Interviewer: The target is the TPR repeat-containing protein YrrB, or one domain of it: MQEGDYEKAAEAFTKAIEENKEDAIPYINFANLLSSVNELERALAFYDKALELDSSAATAYYGAGNVYVVKEMYKEAKDMFEKALRAGMENGDLFYMLGTVLVKLEQPKLALPYLQRAVELNENDTEARFQFGMCLANEGMLDEALSQFAAVTEQDPGHADAFYNAGVTYAYKENREKALEMLDKAIDIQPDHMLALHAKKLIDPS

The starting design is a 77-residue minibinder: MSRKQKILKKIQQLLQEANLLLKRFKNRGRTKKAKEVKEIIKELIKQQGKLANGGDYDDIEKTLKKIKKQLEEYKKQ

In silico complex, binder last:
């Protein structure tokens, strides 16, 4: 956003706040603007002001959680997303963010039900489905993981990482033929896919 | 509540909807879609400015209806 556009936006949000000082929503919208221009500390301050006015404002918690993700502060992000959930936000985007944060915190067992819900609420969310498949594989649910990876590649035939992870999963199941097939597809899509190239050499050293 | 206040409240609600989509597309790495939603946010802010400066309420409401339809299409993506 150009500097002049930001100044006009900031003026507009200030006027909206003045028109209704008791409404948390203009504060949330201003915080969202600040977050979008990487003014992260100021964004958190305006989310806090919104929460002082309405401590059940789920979108303020959700917005703050997203800021903490950008800052790679995953414990704080988890706390904010959990508060958004308790405040009544039960949509696929929140479940996706909770699931991905829990994976970042090395808690994939806890992430699994959230990623499942994200996929259920938006069956076309290819990235949520991919993350769900990775959590399933990590928990040893290999056939279920393969089902999710297959759905990802059907939705997005260029998803090299889904082919790679399917290949590795087939290798764990000792299905060498399918493993090589999937790894070759990942390499066809992304010739410099180093993990797929390495895995292929381990399986087929010739 | 005045007609002006009702329109402002609708703009604020649409801004929240658009920002949720912006976060979704950014969080999934869908950069082109995120840029498209940013343009909708700019248009909403422009309508808010028109409202504050005595713009035609019928024209503003017509534009907000178009934006709502655009956002509903993005929600399906």
């Amino acid at each position: 956003m150009q500097e002049g556009d930001y100044e006009k936006a900031a003026e507009a949000f200030t006027k909206a706040i003045e028109e209704n000082k008791e409404d948390a929503i203009p504060y949330i919208n201003f915080a969202n603007l600040l977050s979008s221009v990487n003014e992260l500390e100021r964004a958190l301050a305006f989310y806090d002001k919104a929460l002082e006015l309405d401590s059940s404002a789920a979108t303020a918690y959700y917005g703050a959680g997203n800021v903490y993700v950008v800052k790679e502060m995953y414990k704080e992000a988890k706390d904010m997303f959990e508060k958004a959930l308790r405040a009544g936000m039960e949509n696929g985007d929140l479940f996706y963010m909770l699931g991905t944060v829990l994976v970042k915190l090395e808690q994939p067992k806890l992430a699994l039900p959230y990623l499942q819900r994200a996929v259920e609420l938006n069956e076309n969310d290819t990235e949520a489905r991919f993350q769900f498949g990775m959590c399933l594989a990590n928990e040893g649910m290999l056939d279920e993981a393969l089902s999710q990876f297959a759905a990802v590649t059907e939705q997005d035939p260029g998803h090299a990482d889904a082919f790679y992870n399917a290949g590795v999963t087939y290798a764990y199941k000792e299905n060498r033929e399918k493993a090589l097939e999937m790894l070759d597809k990942a390499i066809d899509i992304q010739p410099d896919h180093m993990l797929a190239l390495h895995a292929k050499k381990l399986i087929d050293p010739s | 509540m005045s007609r002006k206040q009702k329109i402002l409240k609708k703009i604020q609600q649409l801004l929240q909807e658009a920002n949720l989509l912006l976060k979704r597309f950014k969080n999934r790495g869908r950069t082109k879609k995120a840029k498209e939603v940013k343009e909708i946010i700019k248009e909403l802010i422009k309508q808010q400015g028109k409202l504050a400066n005595g713009g035609d309420y019928d024209d503003i409401e017509k534009t907000l209806k178009k934006i709502k339809k655009q956002l509903e299409e993005y929600k399906k993506q």

Where do they meet?

Designer: The binder's first helix runs from target E19 and F13, past N29, N32 and Y62, to an acidic patch at D93, D125 and E127. Its second helix lies against target A9, A12 and F13. Every structure and change in binding here comes from a computer prediction, with nothing measured at the bench.

Interviewer: The first candidate combines Q12N and N19G in helix 1. Binder Q12 hydrogen-bonds to target N29, and binder N19 bonds to and rests against target N32. What happens?

Designer: Computed binding goes up, making this the running best. N12 keeps a backbone hydrogen bond to N29, while G19 only grazes N32. Binder Q16 trades contact with target I25 for a bond to N29, and binder L20 and K23 reach target T59 and Y47. Smaller residues may let the helix settle differently, but neither edit can be credited alone.

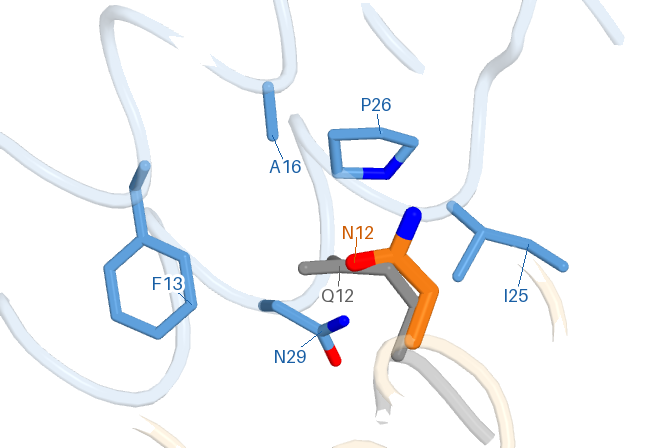
Q12N near target I25 and N29, with the old side chain gray, the new one orange and target residues blue. Here and below, any dashes link polar atoms that lie close in one sampled model; a bond that most other predictions lack is treated as absent in the text.

Interviewer: What about R28L? Binder R28, in helix 1, forms salt bridges with target D93 and D125 and lies against Y96 and E127.

Designer: Predicted affinity is far lower, and the binder cannot be placed reliably. Leucine probably fails because it has no charge to offer the acidic patch.

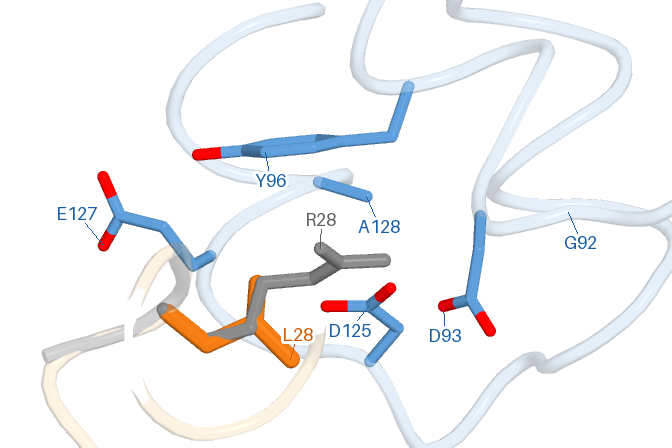
R28L, overlaid on the earlier pose, near target D93, Y96 and D125.

Interviewer: And N27R, next door? Binder N27 hydrogen-bonds to target N66, makes a backbone bond with Y96 and touches M97.

Designer: The modelled interface deteriorates sharply. R27 pairs with D93 and D125 and leans on Y96, giving up asparagine's hydrogen bonds. Binder R28 loses Y96, and K23 loses target Y47 and Y62. The new arginine seems to compete for partners that R28 already serves.

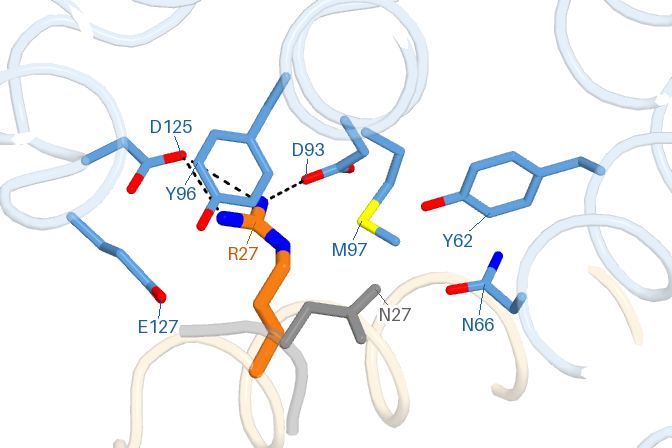
N27R among target N66, D93, Y96 and D125.

Interviewer: Suppose R28W comes with K76Y. R28 bridges to the acidic patch, while binder K76, in helix 3, has no lasting target contact.

Designer: Computed binding goes down steeply, with no dependable pose. The lost charge at 28 is the likelier cause, though the edits are not separated.

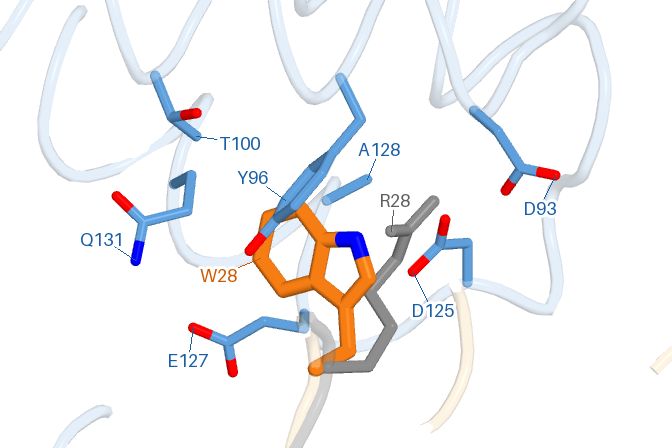
R28W, overlaid on the earlier pose, near target D93, Y96 and E127.

Interviewer: How do R24E and R28Y fare together? Both binder arginines form salt bridges with target D93.

Designer: The pair is predicted to be strongly deleterious, and the binder's position becomes uncertain. Both positive charges are gone and glutamate would likely repel D93, but each edit's share is unknown.

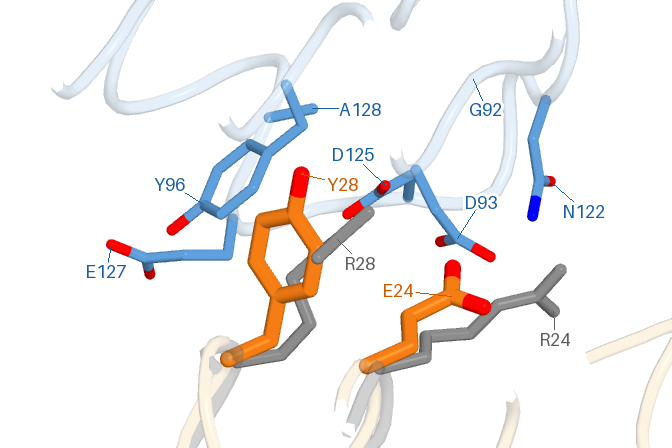
R24E and R28Y, overlaid on the earlier pose, near target D93 and D125.

Interviewer: In helix 2, binder Q48 sits against target A12 and hydrogen-bonds to its backbone. What does Q48M do?

Designer: Predicted affinity increases greatly, and this becomes the running best. M48 covers target A12, F13 and A16. Binder I45 reaches target L33, and binder N12 and N53 gain hydrogen bonds to N29 and K15, though K23 loses its bond to Y47. A flexible, nonpolar side chain apparently suits this greasy surface better than an amide does.

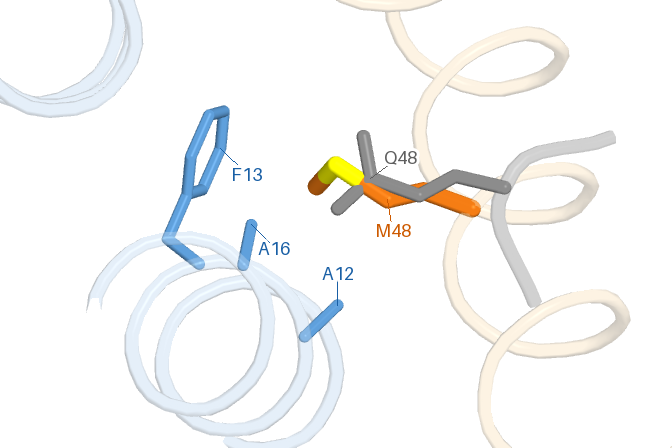
Q48M beside target A12, F13 and A16.

Interviewer: Take R28F with K42V. R28 still holds its salt bridges, and binder K42, in helix 2, just brushes target M1.

Designer: Predicted affinity is much lower. F28 rests on Y96 and D125 without salt bridges, and V42 remains marginal at M1. Binder N27, I45 and N53 lose their links to target Y96, L33 and K15. The contacts point toward position 28, although this candidate cannot settle that.

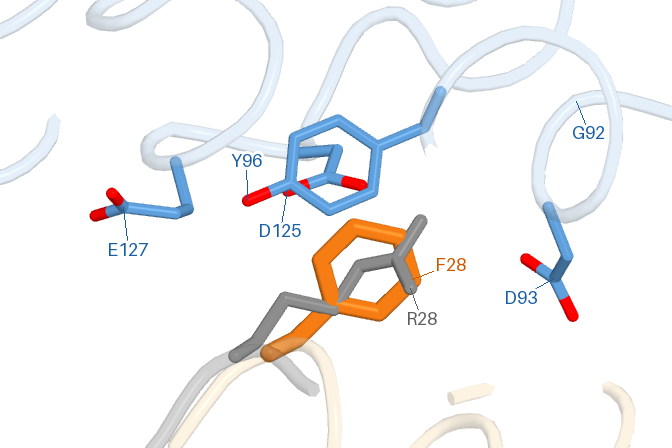
R28F near target D93, Y96 and D125.

Interviewer: With M48 in place, what does R28L do to binding? It replaces the same arginine between target D93 and D125.

Designer: Computed binding again goes down sharply, and no trustworthy pose emerges. The extra packing from helix 2 does not appear to compensate for the missing charge.

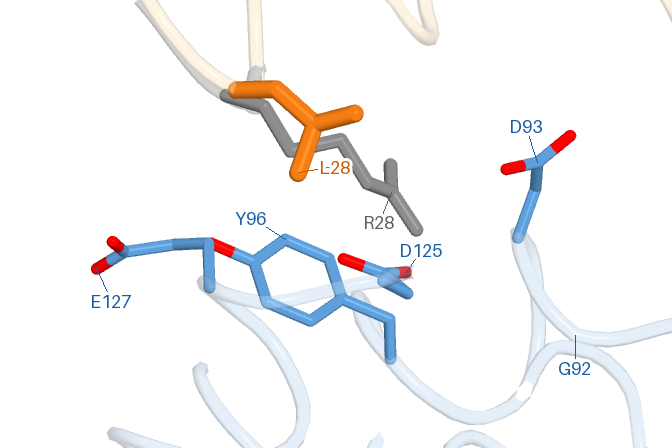
R28L, overlaid on the running best's pose, near target D93 and D125.

Interviewer: And R28Q, putting a polar side chain where arginine meets those aspartates?

Designer: Predicted affinity decreases heavily, and the placement is unreliable. Glutamine can donate hydrogen bonds but is shorter and neutral, which suggests polarity alone is insufficient.

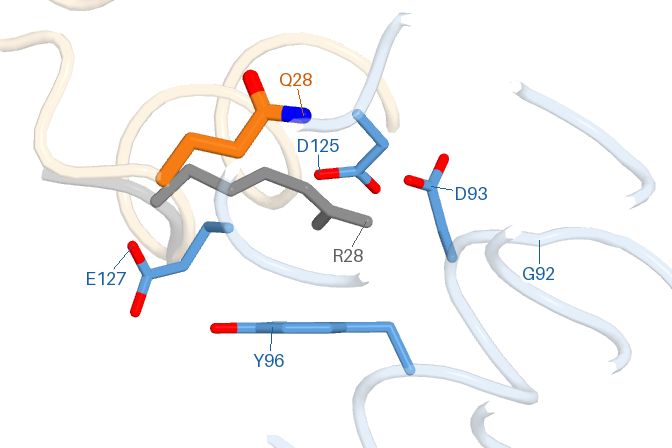
R28Q, overlaid on the running best's pose, near target D93, D125 and E127.

Interviewer: Binder Q16, midway along helix 1, makes a backbone bond with target N29 and both touches and hydrogen-bonds to T59. What follows from Q16P?

Designer: The modelled interface deteriorates badly. P16 merely rests against N29. Binder L8 loses target A16 and E19, and I45 loses L33. Proline lacks a backbone NH and may distort the helix, which would explain the distant losses.

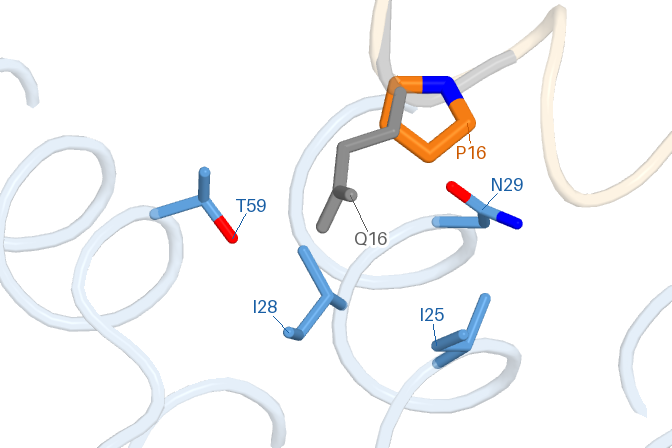
Q16P near target I25, N29 and T59.

Interviewer: What about R28F by itself, in place of the arginine that spans target D93, Y96, D125 and E127?

Designer: It is predicted to be highly deleterious. The ring touches Y96 and D125, but the salt bridges vanish, as does binder N27's bond to Y96. So a large loss occurs without K42V, and aromatic packing seems a poor substitute for charge here.

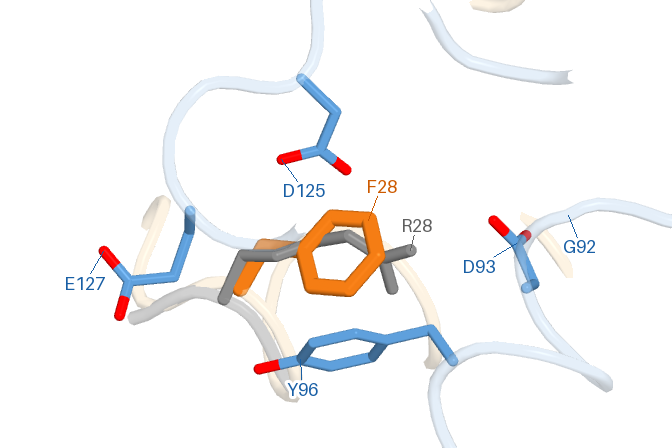
R28F beside target Y96, D125 and E127.

Interviewer: Binder L22, in helix 1, only skims target S36. How does L22M compare?

Designer: It is predicted to be neutral, so L22 stays. M22 lies against S36 and binder Q16 regains target I25, but these contacts presumably add little.

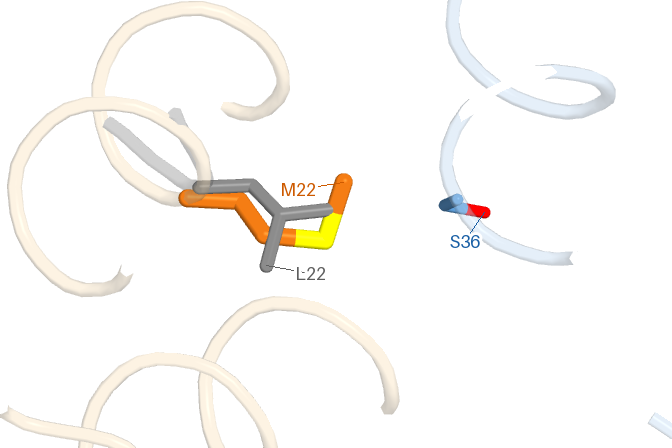
L22M next to target S36.

Interviewer: Then M48A, replacing the methionine that covers target A12, F13 and A16?

Designer: Predicted affinity is lower. A48 hardly reaches A12, binder I45 loses target F13 and L33, and L8 loses E19. Taken with the glutamine comparison, this suggests the position needs length as well as nonpolar character.

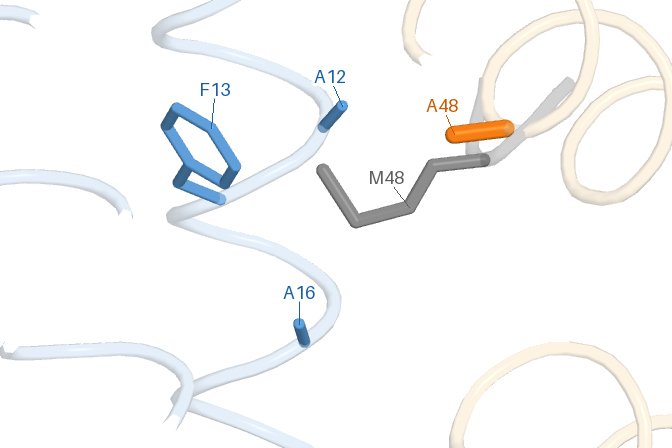
M48A facing target A12, F13 and A16.

Interviewer: Binder K23, in helix 1, hydrogen-bonds to target N32 and lies along Y62 and N66. What comes of K23F?

Designer: The modelled interface improves, and this candidate is now the running best. F23 nestles against N32, Y62, G63 and N66. These neighbors are uncharged and G63 leaves room, so a broad ring plausibly gains more through packing than it loses with the hydrogen bond.

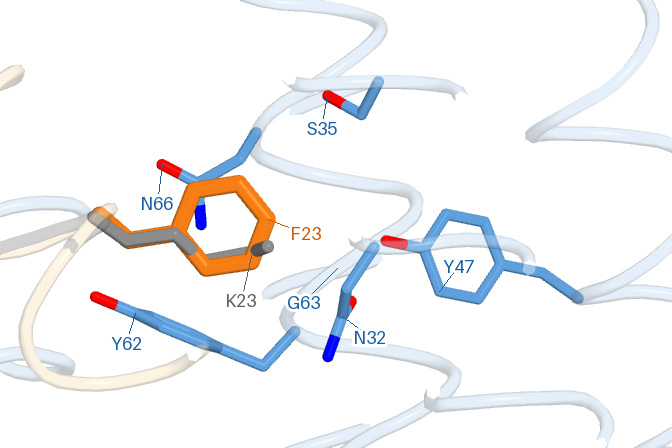
K23F among target N32, Y62, G63 and N66.

Interviewer: And N53Q in helix 2, where binder N53 hydrogen-bonds to target K15?

Designer: Computed binding is about the same, and N53 is retained. Q53 makes no persistent contact, so that bond is probably worth little.

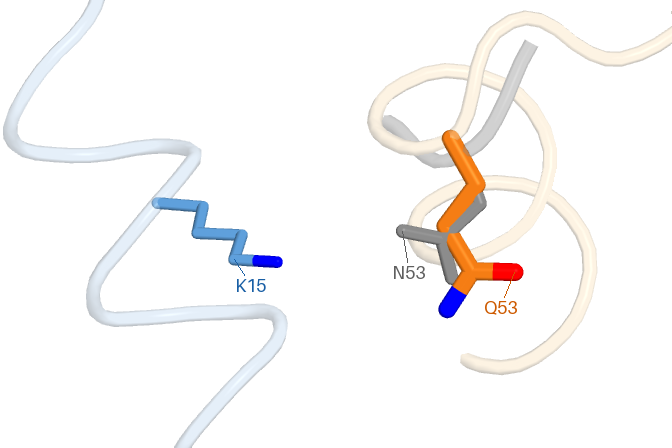
N53Q near target K15.

Interviewer: Binder K38, also in helix 2, hydrogen-bonds to the backbone of target S36. What does K38G do?

Designer: Predicted affinity is essentially unchanged, so the edit is not kept. G38 loses the contact, but binder K26 now bonds to the S36 backbone, perhaps making up for it.

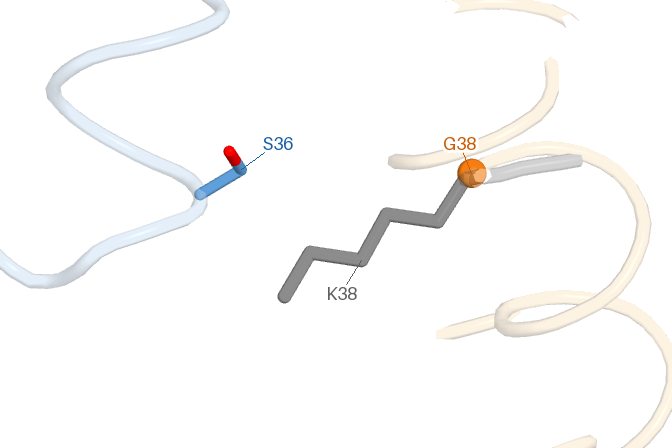
K38G near target S36.

Interviewer: Which design comes out best overall?

Designer: The one carrying Q12N, N19G, Q48M and K23F. Its interface is confidently modelled, and its predicted affinity is far higher than the starting design's. Its sequence is: MSRKQKILKKINQLLQEAGLLLFRFKNRGRTKKAKEVKEIIKELIKQMGKLANGGDYDDIEKTLKKIKKQLEEYKKQ

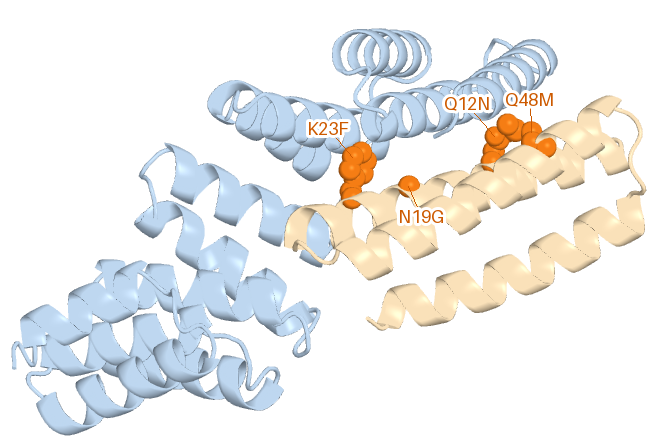
The final complex, with the target pale blue, the binder pale orange and side chains that differ from the start as orange spheres.

Interviewer: So what does this target want from a binder?

Designer: The predictions favor arginine at binder position 28, paired with target D93 and D125, since every candidate replacing it has much weaker computed binding. R24 also pairs with D93, though it is never edited alone. They favor a long nonpolar side chain at 48, alongside I45, over target A12 and F13, and an aromatic ring at 23 against target Y62 and G63. Binder N27 and Q16 supply hydrogen bonds to target N66 and T59, while N12 and G19 are supported only as a pair.

Binder positions 22, 38 and 53 tolerate the edits tried. The predictions argue against an uncharged residue at 28, another arginine at 27, proline at 16 and shrinking 48 to alanine.